# Nanobody mutations on the helix-and-strand face of an MntA antitoxin

The binder covered a surface where helices flank a β-strand, offering both hydrophobic side chains and exposed backbone. The target was an MntA family adenylyltransferase, the antitoxin of a type VII toxin-antitoxin system from Gammaproteobacteria, and the binder was a 124-residue nanobody. All structures and effects on binding were computed, and none was measured.

Target sequence: MTSKQNDIIKQLKELAENNADIAVLWLYGSRAKGTEHENSDYDLAIAFKDFSLSNEDAYLRPNLLKLDIATALQYPEDKISVVDVNRAPVYLAFNIIETGVVLYTDGSNRFYTECNRVWSQLNYLQKENRLE

Starting nanobody: QVQLVESGGGLVQAGGSLRLSCAASRRTDSIYRMAWFRQAPGKEREFVAKILWVIGFTTYGDSVKGRFTISRDKGKNTVYLQMDSLKPEDTAVYYCAANLPADDYPAGVVFDYWGQGTQVTVSS

Modelled complex:
Amino acid sequence: MTSKQNDIIKQLKELAENNADIAVLWLYGSRAKGTEHENSDYDLAIAFKDFSLSNEDAYLRPNLLKLDIATALQYPEDKISVVDVNRAPVYLAFNIIETGVVLYTDGSNRFYTECNRVWSQLNYLQKENRLE
Amino acid sequence: QVQLVESGGGLVQAGGSLRLSCAASRRTDSIYRMAWFRQAPGKEREFVAKILWVIGFTTYGDSVKGRFTISRDKGKNTVYLQMDSLKPEDTAVYYCAANLPADDYPAGVVFDYWGQGTQVTVSS
């Protein structure tokens, strides 16, 4: 990991710590696996706390957070990706928990409940595919 | 802080079996992954197996796939490595490793906590 990447990771942890709507922050993709190039994206996944948003607002929330992150880090927004783990496709969500790095948790059990939810959904999907 | 203590190493004949254990010093649900690595003299440390603690999903190194089984007992904060059909090439010091969510500077699959190792010797 480069000195610049270490600084960005530290800032991401601080950003999550100061955002009351973030329960868990993952880094995933090439930077989590150690296979990144200098131009690789920061692929971020969030378990959000607020489930009371309208569907439209929940849909927009990850992109709004991406813009906030880009501004705070003074980093190009097209090199940052943010997904809501509860709205991601099942195989992506499983890849996040299997290969990702947890940068922040809020101290709740949300990390564990997300792992169990994703695992259950993956097993259901795989069982359904076998019955086709 | 987590301390990892391995046990179960020893001398075994080729074709035999051995079971390693690794106990975490604290009872905690915060473990993300536990794994086994091994290192033979003059060789680099080799990945053997890992388990995602919460859900039990397992991954194996190619050299041990089909012969070794990793498992865990969440109540005892313990991971096991069942080693069957042992070969002289499996001779190594076996290390238990773990990482936790939100540790300082996790680097991909880098493990933050390591045991002291237990010797496994497979005689021909």

Numbering is sequential along each chain and follows no antibody scheme.

## Trial 1: Y32S, R33Y and A107V

In the binder's CDR1, Tyr32 packed against target Val102 and Phe111 and hydrogen-bonded to the Ile97 backbone, while binder Arg33 bonded to the target backbone at Glu98 and Gly100. Ala107 in CDR3 rested on target Met1. Together, Y32S, R33Y and A107V were predicted to be a large setback.

No reliable bound arrangement emerged. Losing an aromatic ring and a long hydrogen-bond donor may have unseated CDR1, though no mutation was isolated.

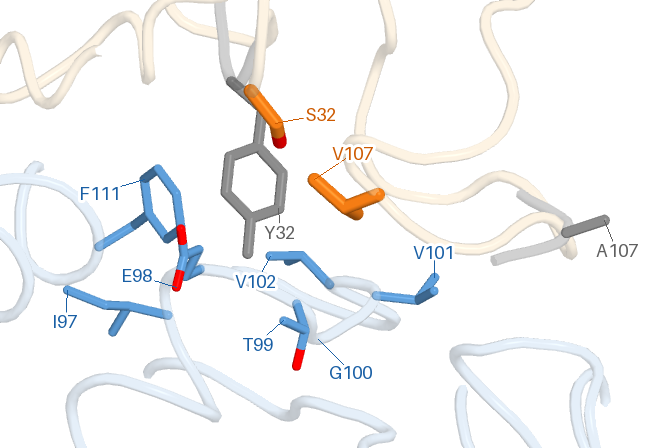
Y32S and A107V, with old side chains gray, new ones orange, and target residues including Ile97, Val102 and Phe111 blue. In every panel, a dashed line is a polar contact in that particular model; the discussion ignores those that don't recur across predictions.

## Trial 2: I55L, A102D and Y105V

Ile55 in CDR2 lay against target Cys115 and Trp119. Binder Ala102 paired backbones with target Val102 and touched target Tyr104, while binder Tyr105 grazed target Asn6, Lys10 and Lys13. With I55L, A102D and Y105V, predicted affinity fell far below that of the starting design.

The complex could not be modelled with confidence. A carboxylate beside the backbone pairing could be costly to bury, but either other mutation might have contributed.

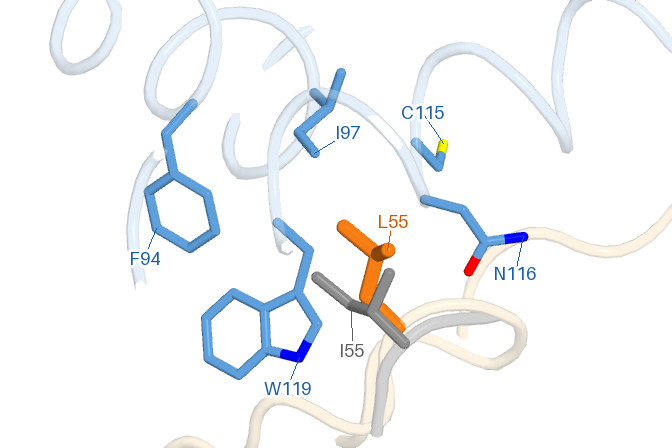
I55L overlaid on the earlier pose, near target Cys115 and Trp119.

## Trial 3: N99R

Asn99 in CDR3 had no steady contact with the target. The N99R variant was compared with the starting design, and its computed binding was judged far worse.

Its placement was uncertain, leaving no contacts to explain the result. The long, charged side chain may have fitted poorly among these binder neighbours.

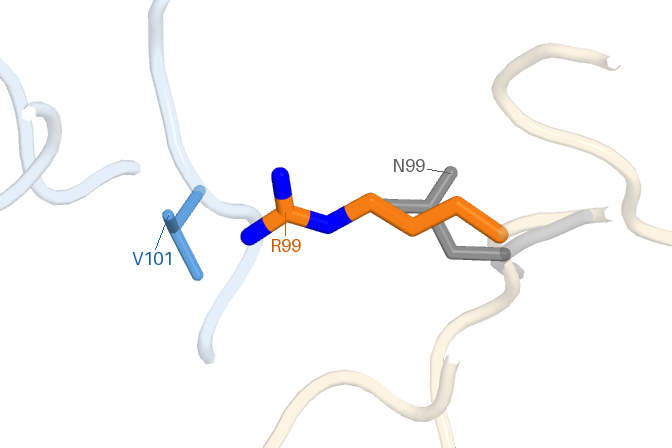
N99R overlaid on the earlier pose, near target Val101.

## Trial 4: I31L, A102G and P106I

Binder Ile31 and Pro106 only brushed target Tyr112 and Met1, respectively, while binder Ala102 held target Val102 and Tyr104. Carrying I31L, A102G and P106I, the nanobody was predicted to bind better and became the best design so far.

Gly102 kept the backbone pairing but lost the packing, and neither Leu31 nor Ile106 made steady contact. Binder Tyr105 now packed against target Leu27 and Val101 and bonded to the Arg31 backbone, although binder Asp29 lost its bond to target Tyr112. Removing a methyl group and a proline ring may have let CDR3 seat its tyrosine.

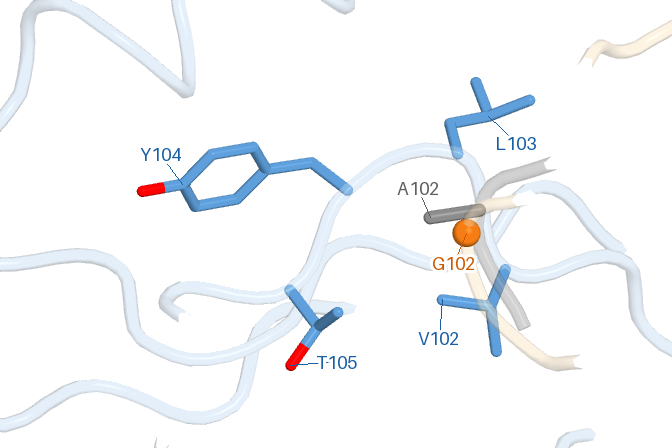
A102G beside target Val102, Leu103 and Tyr104.

## Trial 5: V54G

Val54 in CDR2 packed against target Tyr112 and Cys115. The predicted effect of V54G, judged against the best design so far, was a reduction in binding.

Glycine merely grazed target Asn116. A new bond from binder Arg33 to the target Ile97 backbone apparently could not repay the lost hydrophobic packing, and valine stayed.

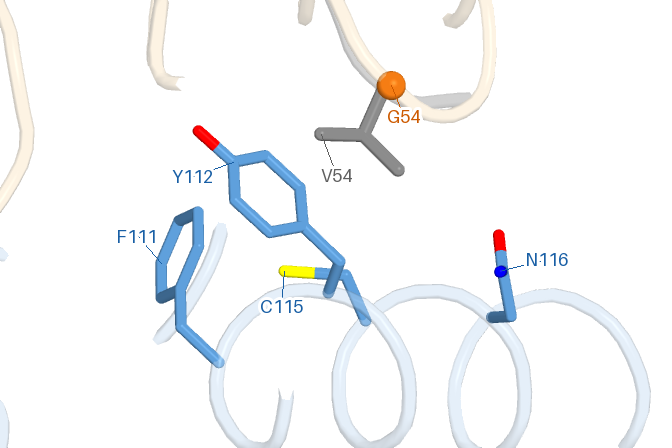
V54G near target Tyr112, Cys115 and Asn116.

## Trial 6: A107S

Binder Ala107 now made only glancing contact with target Gln5. By prediction, A107S was likely a wash, and it was not kept.

Serine hydrogen-bonded to that glutamine. Such a bond at the rim probably gains little, because water can satisfy both partners.

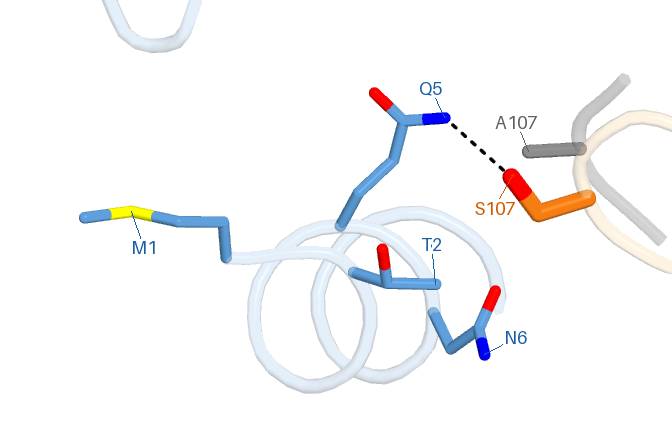
A107S near target Gln5 and Asn6.

## Trial 7: Y32E, N99R and V110I

Binder Tyr32 lay against target Val102 and Phe111 and bonded to the Ile97 and Gly100 backbones. Binder Asn99 and Val110 had no stable contacts. With Y32E, N99R and V110I, predicted affinity rose above that of the best design so far, and all three were carried forward.

Glu32 retained the packing, and both it and Arg99 bonded to the target Val102 backbone. Arg99 also leaned on target Val101, which Ile110 skimmed. Binder Leu52, Gly102 and Tyr105 gained contacts with target Ile97, Lys13 and Ala32, respectively, while binder Arg33 released target Glu98 and Tyr105 left target Leu103.

N99R alone had fared badly, so its effect appeared to depend on context. Glu32 may have supplied room or a balancing charge, although the trial 4 mutations were also present.

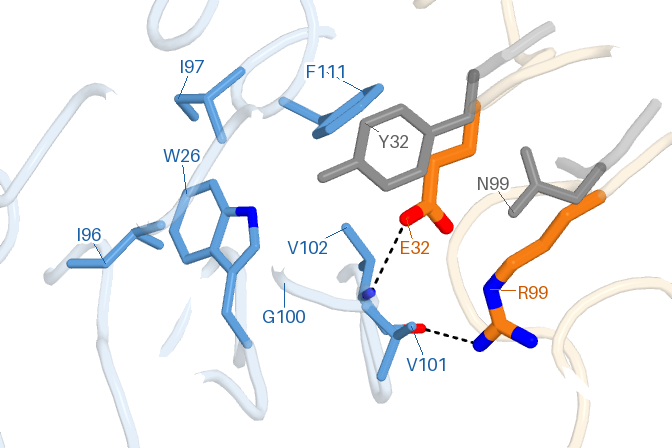
Y32E and N99R near target Val101, Val102 and Phe111.

## Trial 8: F57L, G102Q and Y105G

Phe57 in CDR2 covered target Phe94, Glu98 and Trp119, and the binder's Gly102 backbone bonded to target Lys13 and Val102. Binder Tyr105 nestled among target Ile9, Leu27, Ala32 and Val101, bonding to the Arg31 and Ala32 backbones. Modelled binding of the F57L, G102Q and Y105G variant was judged far worse than that of the best design so far.

No dependable pose was found. Removing two rings probably cost packing, and glutamine may have crowded the backbone pairing.

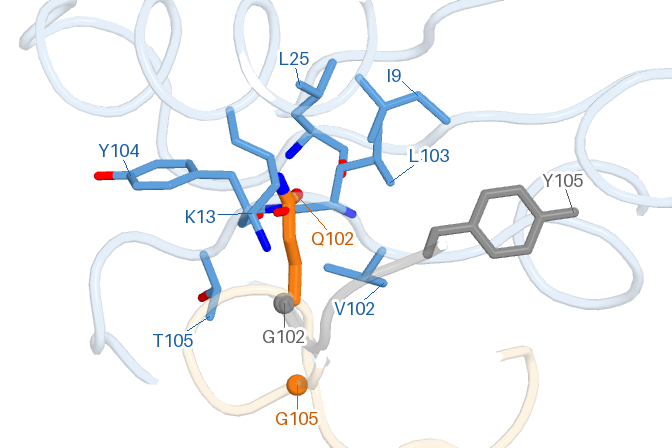
Y105G and G102Q overlaid on the earlier pose, near target Ile9, Lys13 and Val102.

## Trial 9: E32F, D104Q and Y105V

Binder Glu32 engaged target Val102 and Phe111, binder Asp104 formed a salt bridge with target Lys13, and Tyr105 occupied its site by target Leu27. Carrying E32F, D104Q and Y105V, the binder was expected to bind far worse than the best design so far.

It could not be placed reliably. Glutamine lacks the charge for a salt bridge, and neither phenylalanine nor valine offers side-chain hydrogen bonds, so any of the three could have mattered.

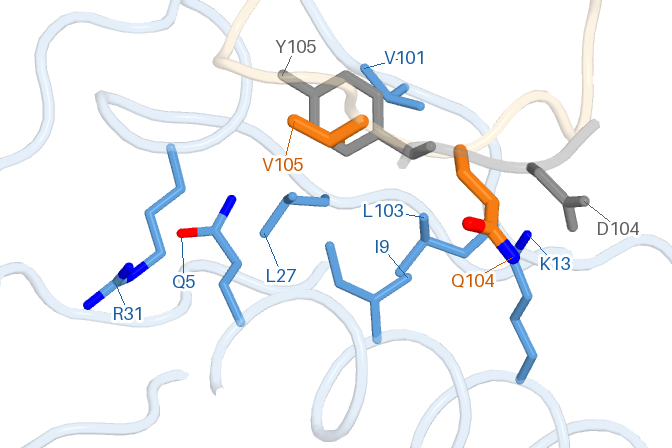
Y105V and D104Q near target Ile9, Lys13 and Leu27.

## Trial 10: A107L

Binder Ala107 touched target Met1 and bonded through its backbone to target Asn6. The computed effect of A107L on binding was neutral, and alanine remained.

Leucine kept that bond and packed against target Thr2, while the binder's Asp29 and Ser30 backbones gained bonds to target Tyr112. As with serine, side-chain identity seemed to matter little here.

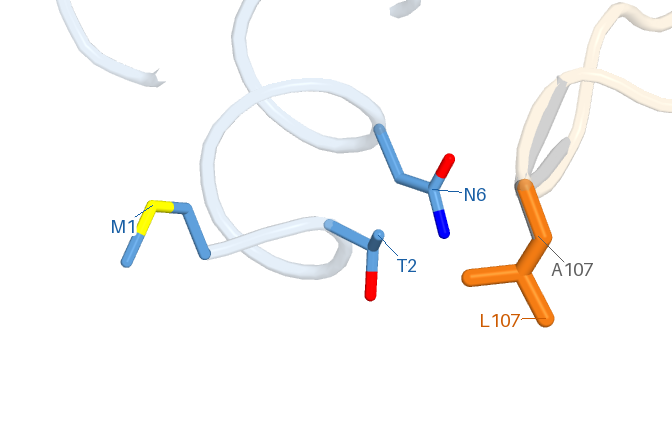
A107L near target Met1, Thr2 and Asn6.

## Trial 11: D112N

Asp112 in CDR3 made no lasting contact with the target. D112N was predicted to be an improvement and joined the best design so far.

Asn112 made no lasting contact either, so the contacts did not explain the gain. Removing a negative charge might have altered loop shape or long-range electrostatics.

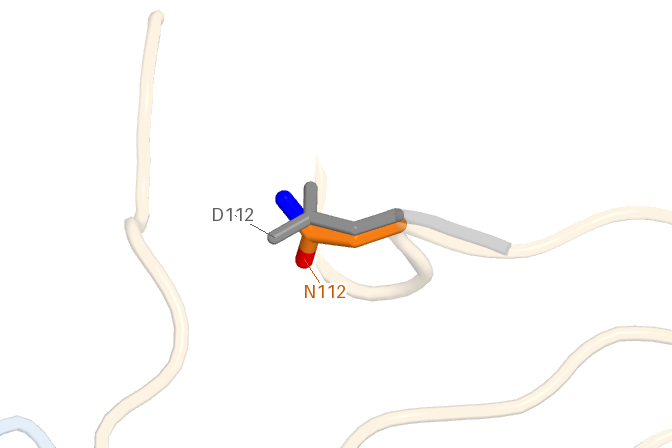
D112N, with no target residue close enough to be drawn.

## Trial 12: I106P

Binder Ile106 lightly touched target Asn6, and I106P restored the starting residue. Relative to the best design so far, predicted affinity was greatly lowered.

Proline brushed target Met1. Binder Arg33 gained bonds to the target backbone at Ile97 and Glu98, but binder Leu52, Phe57 and Pro101 lost packing against target Ile97, Glu98 and Phe111, respectively. Proline's constrained backbone may have shifted how the whole binder sat.

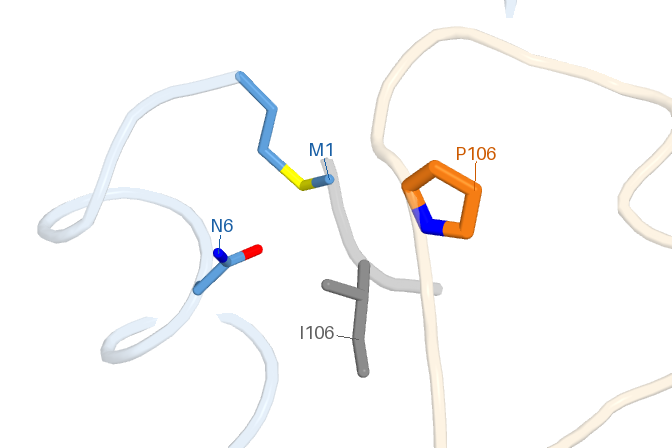
I106P near target Met1 and Asn6.

## Trial 13: P101G

Pro101 in CDR3 rested against target Val102 and Phe111. Set against the best design so far, the P101G variant's computed binding was judged far worse.

No convincing complex formed in the model. Glycine probably sacrificed both packing and useful stiffness next to the backbone pairing.

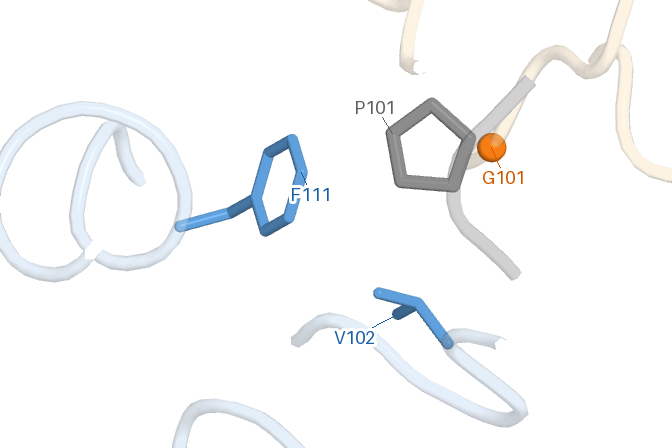
P101G overlaid on the earlier pose, near target Val102 and Phe111.

## Trial 14: D29M, R33N and G102L

Binder Asp29 bonded through its backbone to target Tyr112, Arg33 to the backbone of target Gly100, and Gly102 to target Lys13 and Val102. Carrying D29M, R33N and G102L, the binder was predicted to bind far worse than the best design so far.

Its position was unresolved. Asparagine may have been too short to replace arginine, or leucine too bulky beside the target strand.

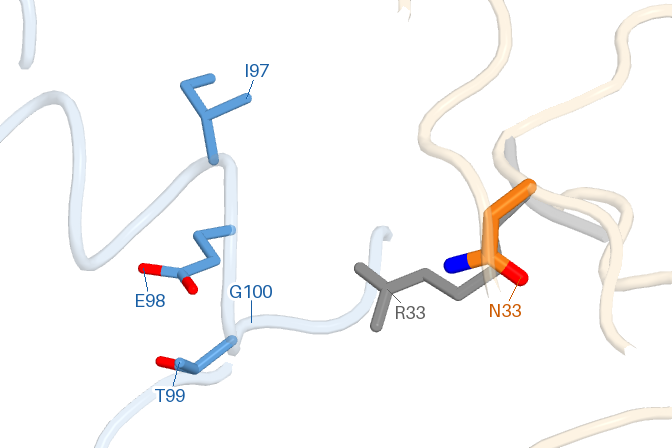
R33N overlaid on the earlier pose, near target Glu98 and Gly100.

## Trial 15: F57Y

Binder Phe57 sat against target Phe94, Glu98 and Trp119. The expected effect of F57Y on binding was neutral, and phenylalanine was retained.

Tyrosine met the same residues, suggesting that the ring did the work and the hydroxyl added little.

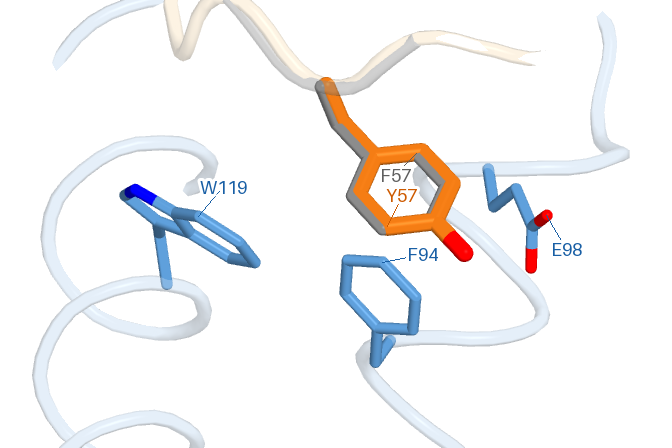
F57Y near target Phe94, Glu98 and Trp119.

## The resulting design and the target's preferences

The overall best design came from trial 11 and carried I31L, Y32E, N99R, A102G, P106I, V110I and D112N. It was predicted to bind far better than the start, with a confidently modelled interface.

Final sequence: QVQLVESGGGLVQAGGSLRLSCAASRRTDSLERMAWFRQAPGKEREFVAKILWVIGFTTYGDSVKGRFTISRDKGKNTVYLQMDSLKPEDTAVYYCAARLPGDDYIAGVIFNYWGQGTQVTVSS

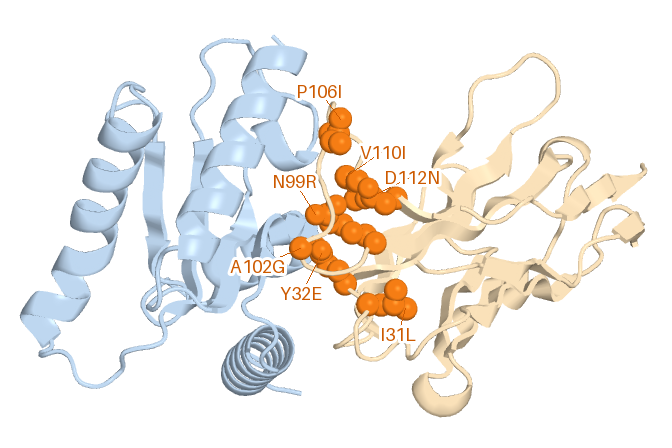
The final complex, with the target pale blue, the binder pale orange and side chains that differ from the start as orange spheres.

The predictions favored a binder that gripped the backbone of target Val102 through Gly102, Glu32 and Arg99, with binder Arg33 bonding nearby and Pro101 packing alongside. They also favored hydrophobic CDR2 side chains at 52, 54 and 55, an aromatic ring at 57, Asp104 opposite target Lys13, and Tyr105 seated by target Leu27. Several of these preferences rested only on contacts or grouped mutations. Binder position 107 tolerated serine and leucine, while 112 favored asparagine over aspartate.

In the binder, the predictions argued against glycine at 54 or 101, proline at 106, and Arg99 added alone to the starting design. Less directly, they discouraged replacing Arg33, shrinking Tyr105 or putting anything larger than alanine at 102.